# A helical minibinder against a DUF952 protein

The starting design was a helical minibinder of 78 residues, modelled with its first two helices lying against a DUF952 domain-containing protein from an Acidimicrobiales bacterium.

Target sequence: MSIVAPALFHILGADEWAAAQAVGWYEPDGFAAEGFVHLSERDQILRPANLLYRGQADLSLLRIDPARLEAEVVYEPGSHGEAELFPHLYGQLNIDAVDDVIGFPCEPDGSFVLPAGL

Starting design: SLRGVFRLMRELARRANRDERREMQKIALELIKIARRRGSVEEIRAAFEELRRVIRPELLEGADELERFFIEYVRARQ

Co-folded model of the target and the binder:
């Protein structure tokens, strides 16, 4: 099957991304306890952004090609009581699955909107 | 330069197990923050001391080399 899966996204600090590049792989905070990386589809990005990251500066948004992921993606309910299913990556995020890194600044009121052209 | 620091870090990380890599990622983040705020050599040494406590003995030589290179990098920017 040659259908191209939609991109997935991950929010992190810009310095966290720099550290991941330096080491060559990435496990976010909470990974040791949960066992997976939280991902979002495009139309899901703003839910965690505005719920968990409100007011935080110096964030980046990783664009991820799911076909390049080494670990399994499983859709499950979100960790904060959400009924909506979110893609969870059950393993570390291999760096070469990231095909774009986008600045993700908050608005003056601390909320987020999607970057242009996303 | 920082590119050299990243190269040494990746070489060390390739030899590390999962628990060690997790700690190396934490240390890399701390080192980046120290460099950004122009922190002291003492802060750098403390971060590497923590790293040495969690990695296997065969990785210690690589950690020592990385520490020397990073201190040199930070001093060159002061």

The structures were computed, and every change in binding was a prediction, with no measurement behind it.

The site was a short target helix and the loop that followed it. From the binder's first helix, F6, M9 and A13 covered the target's A22 and V23, while R10 hydrogen-bonded to the backbone of target Q21.

The binder's second helix ran the length of the site. At one end, its R18 and R22 formed salt bridges with target E27, and its R21 leaned on target W25. In the middle, binder Q25 touched target Y26 and hydrogen-bonded to the backbone of E27. Farther along, binder A28, L29 and I32 lay against the target helix, and binder R36 paired with target D15.

Each variant made one swap in the reference, meaning the best design up to that point.

## Along the second helix

The first swap, Q25L, was strongly disfavored by the calculation. The binder's glutamine had offered an amide to the backbone of target E27, a hydrogen bond that leucine cannot make. The variant could not be placed on the target with confidence, so the loss of that bond was only a plausible explanation.

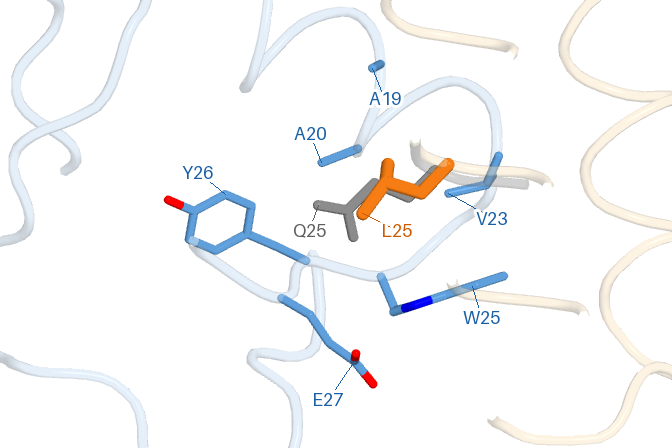
Q25L near target W25, Y26 and E27, with the old side chain in gray, the new one in orange and the target's residues in blue. The close-ups each come from a single predicted structure, whose polar contacts are dashed; some don't hold up in repeat predictions, and the text doesn't count them.

I32W also gave a far poorer predicted binder. Isoleucine had fitted against D15, A18 and A19 on the target helix. Tryptophan may have been too bulky for that spot, although no reliable model of the complex emerged to show it.

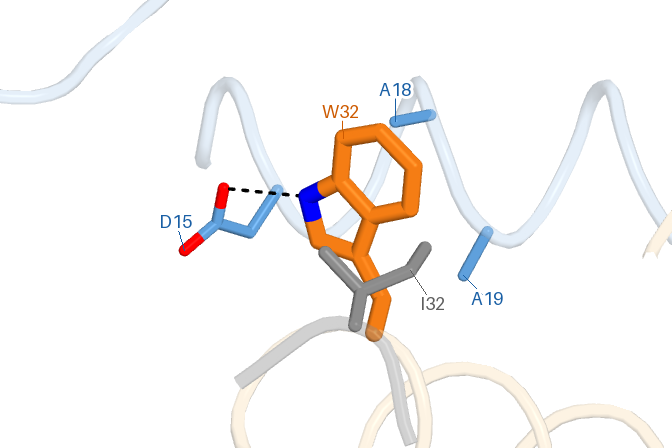
I32W beside target D15, A18 and A19.

With R21K, predicted binding was improved, and this variant became the reference. Lysine rested on target W25 as arginine had, and binder M24 gained a contact with target V23. Perhaps the slimmer side chain, still long and positively charged, let the helix settle more closely.

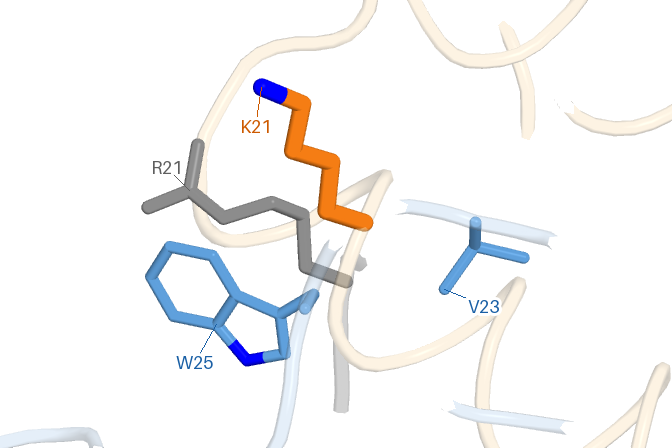
R21K with target V23 and W25.

Predicted affinity was much lower with Q25I. Isoleucine touched target V23 and W25, and binder R10 and K21 picked up contacts with target G24 and V23, respectively. The hydrogen bond to the E27 backbone was gone, however, and the added packing apparently could not replace it.

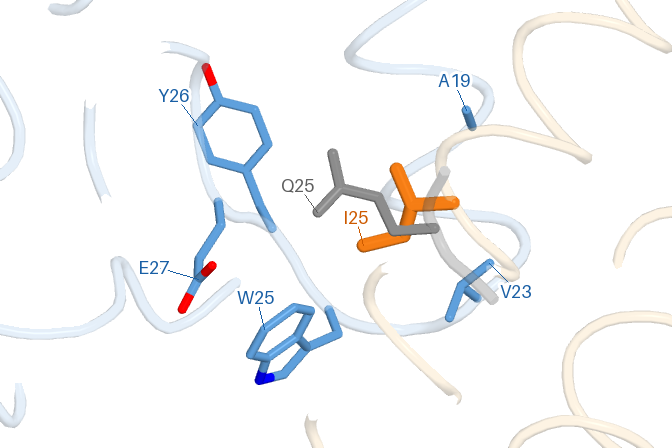
Q25I among target V23, W25, Y26 and E27.

A28I was expected to hurt binding considerably. Both alanine and isoleucine met target A19, so the larger residue found no new partner. The helices probably approached too closely here to accommodate a branched side chain.

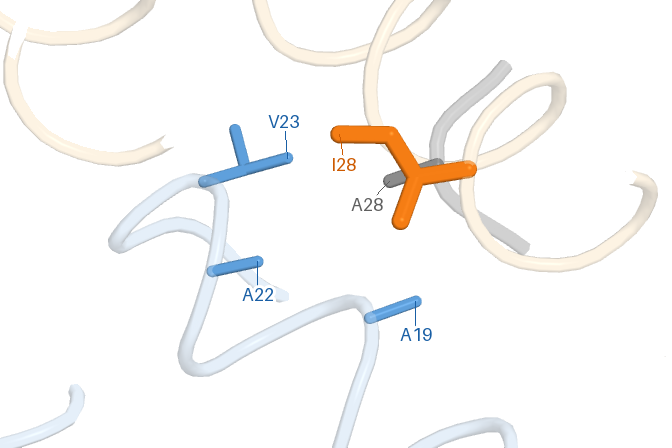
A28I facing target A19, A22 and V23.

The calculation favored R36K, which was carried forward alongside R21K. Like arginine, lysine lay against target D15 and formed a salt bridge with it. A positive charge suited this acidic end of the site, but the contacts did not reveal why lysine was preferred.

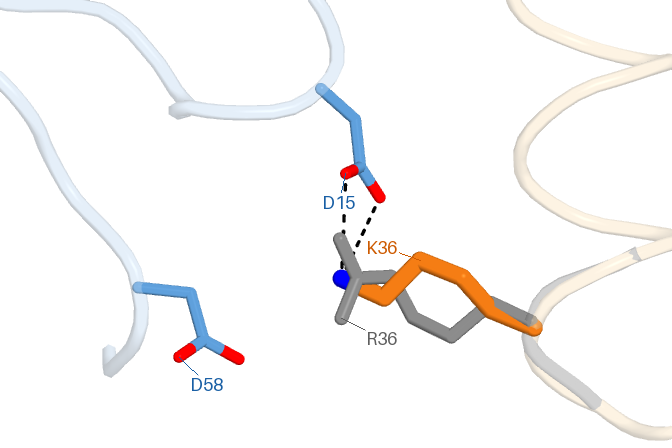
R36K with target D15 and D58.

## Around the target's V23 and the adjoining loop

M9L left predicted binding essentially unchanged, and the reference kept its methionine. That long, flexible side chain had packed against target A22 and V23, whereas the shorter leucine only grazed them. In this background, the looser fit seemed to cost little.

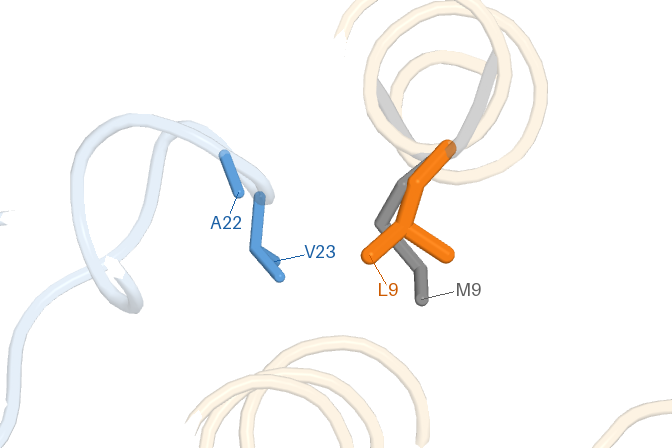
M9L opposite target A22 and V23.

One turn along the same helix, A13F made a much poorer predicted binder. Phenylalanine still touched target V23, and binder R18 recovered a salt bridge with target E27 that had lapsed in the reference. But a backbone-to-backbone hydrogen bond between binder R10 and target A22 disappeared, suggesting that the ring had pushed the first helix out of position.

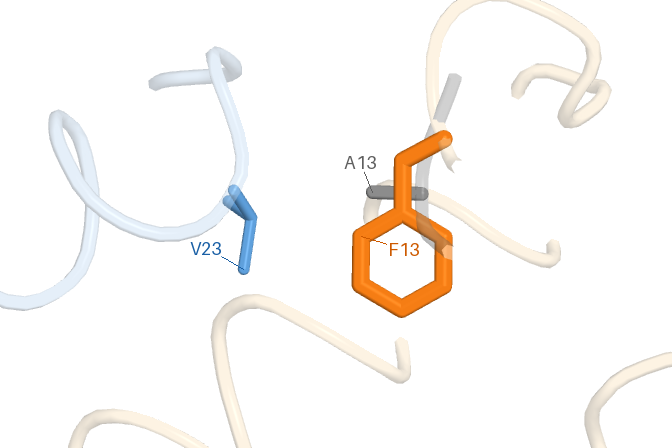
A13F next to target V23.

Q25N sharply reduced predicted binding. In this reference, glutamine had contacted target Y26 and bonded to the backbone of E27. Asparagine, with the same amide on a chain one carbon shorter, instead touched target W25 and bonded to its backbone. Reach therefore appeared to matter as well as polarity.

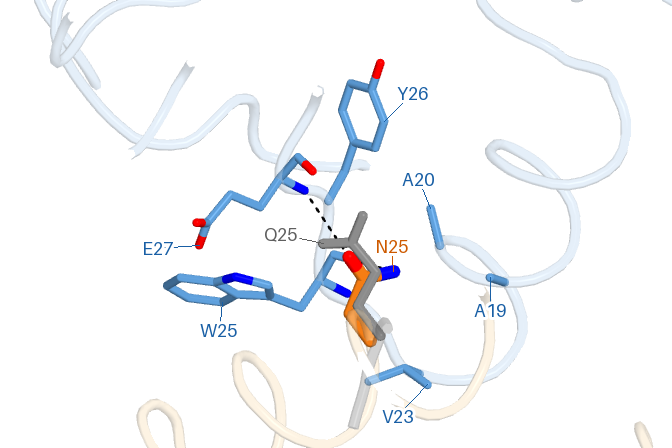
Q25N beside target W25, Y26 and E27.

Predicted affinity was higher with E23A, and it joined the two lysine swaps in the reference. Neither residue at this binder position had a lasting contact with the target. Elsewhere, though, binder R10 gained a contact with target G24, R22 gained one with W25, and R18 formed its salt bridge with E27.

The effect was presumably indirect. Alanine favors helices, and removing a negative charge may have suited an acidic site or freed nearby arginines to engage it.

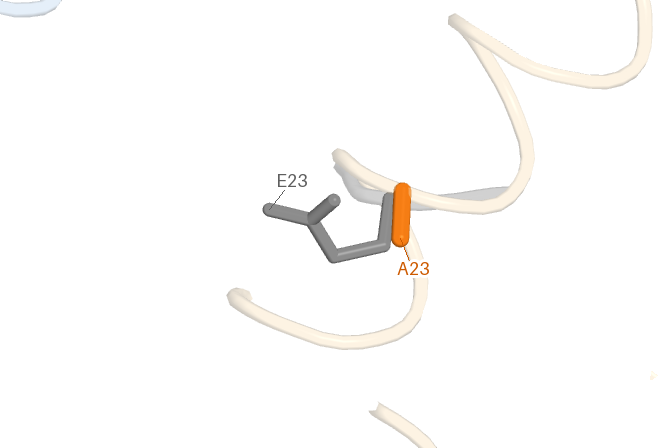
E23A, with no target residue close enough to be drawn.

Tried on this new reference, Q25I was again heavily disfavored by the calculation. Glutamine had been touching target W25 and Y26 while bonding to the E27 backbone. Isoleucine lay on V23 and W25 without that bond, and binder R22 and L29 lost their contacts with target W25 and E16, respectively. The disturbance seemed to spread in both directions along the helix.

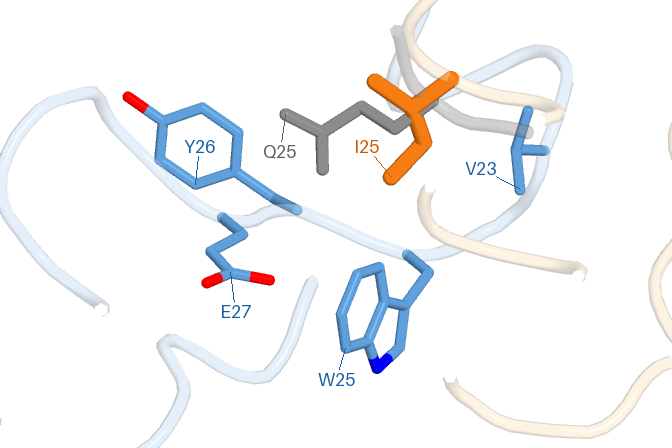
Q25I in the E23A background, near target V23, W25, Y26 and E27.

## On and beside the first helix's contact face

R14E made little difference to predicted affinity and was not kept. Neither arginine nor glutamate engaged the target steadily, which may explain why reversing the charge was tolerated. Binder R10 gained a contact with target V23, while binder R22 and Q25 slipped off target W25.

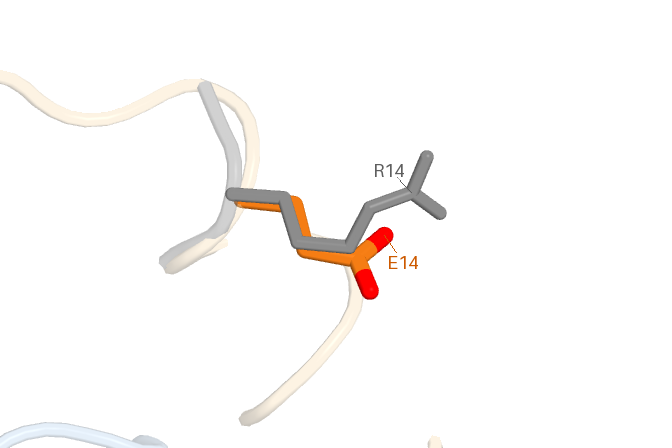
R14E, with no target residue near enough to be shown.

When M9L was repeated, now with E23A present, predicted binding was greatly reduced. Methionine had spanned target A22 and V23, but leucine reached only V23, and binder A13 lost its own contact with that valine. A swap that had been neutral was thus costly in a slightly different design, possibly because this arrangement relied more on methionine's reach.

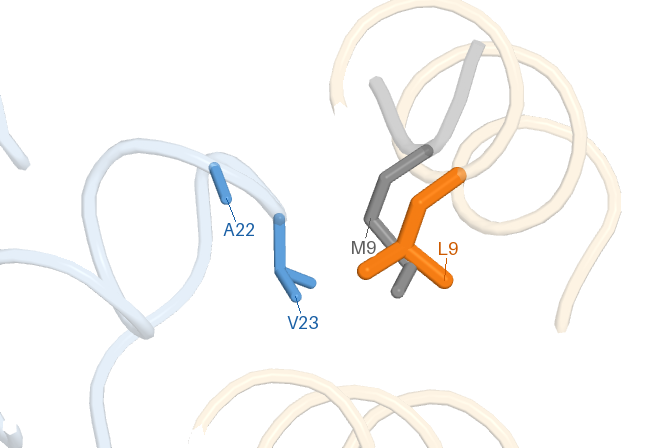
M9L in the E23A background, opposite target A22 and V23.

## Facing the target's W25 and E27

Q25R was a far poorer predicted binder. Arginine preserved the hydrogen bond to the backbone of target E27 and the contact with W25, but it left Y26 and pressed against A19 and A20. The bond alone was therefore not enough. Taken with the leucine, isoleucine and asparagine variants, this suggested that the position needed glutamine's particular combination of length, shape and a neutral polar tip.

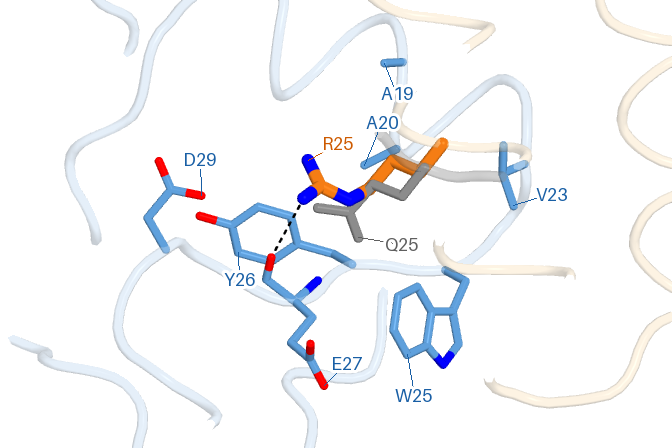
Q25R among target A19, A20, W25, Y26 and E27.

The calculation strongly disfavored R22E. Glutamate still lay against target W25, but the salt bridge that arginine had made with target E27 was lost. Placing one carboxylate near another probably turned an attraction into a repulsion, something the same reversal at binder position 14 had avoided by having no target partner.

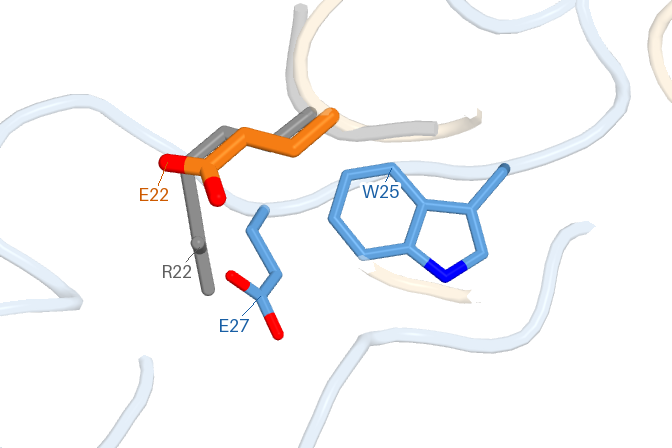
R22E with target W25 and E27.

Predicted affinity was far lower with K21A. Alanine remained in contact with target W25, so the pattern of contacts did not explain the drop. Lysine and arginine had both offered a long chain and a positive charge beside the indole ring, and a methyl group presumably covered it much less well.

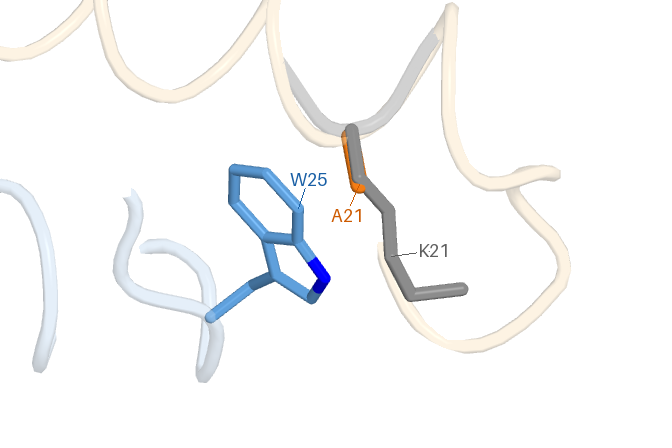
K21A against target W25.

## The fourth helix

With E61A, predicted binding was about the same, and the reference stood. Neither glutamate nor alanine at this position on the binder's fourth helix held a contact with the target. Since E23A had made the same chemical change, its benefit probably came from its location among the interface residues more than from the binder's net charge.

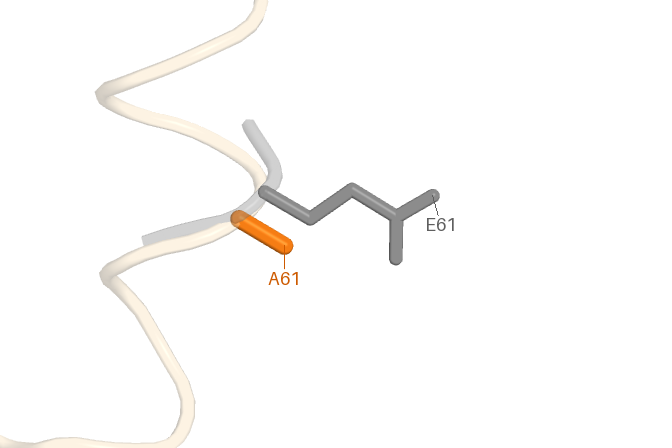
E61A, with no target residue within drawing range.

## What the target wants from a binder

The best design combined R21K, E23A and R36K. It was a far better predicted binder than the starting design, and its interface was modelled with confidence.

Final design: SLRGVFRLMRELARRANRDEKRAMQKIALELIKIAKRRGSVEEIRAAFEELRRVIRPELLEGADELERFFIEYVRARQ

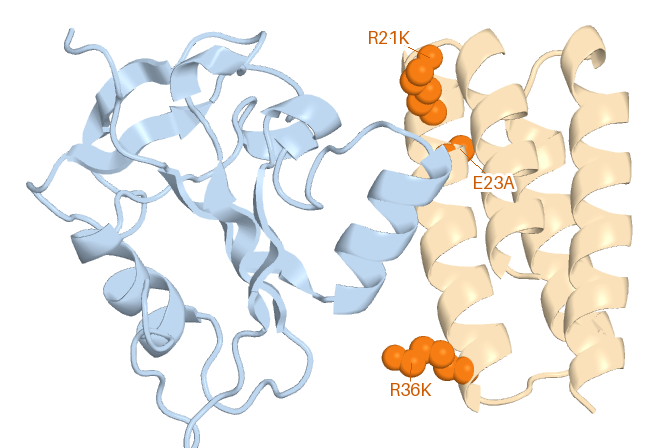
The whole final complex, with the target in pale blue, the binder in pale orange and the side chains that differ from the start as orange spheres.

The predictions favored glutamine at binder position 25, lying against target W25 and Y26 and hydrogen-bonding to the backbone of E27. Hydrophobic, shorter and longer replacements all fared much worse.

They also favored positive charge at both ends of the second helix. R18 and R22 paired with target E27, and K36 with target D15. Lysine was preferred to arginine at binder position 36 and also at 21, beside target W25. Alanine was preferred to glutamate at binder position 23, just off the contact face.

Between the charged ends, the calculations favored a close fit with modest side chains: A13 against target V23, A28 against A19, and I32 along the target helix. Methionine was the safer choice at binder position 9, over target A22 and V23. Binder F6, R10, M24 and L29 completed the interface but, like R18, were never varied.

The changes to avoid, by these predictions, were added bulk at binder positions 13, 28 and 32, a negative charge at 22, trimming 21 to alanine, and replacing the glutamine at 25.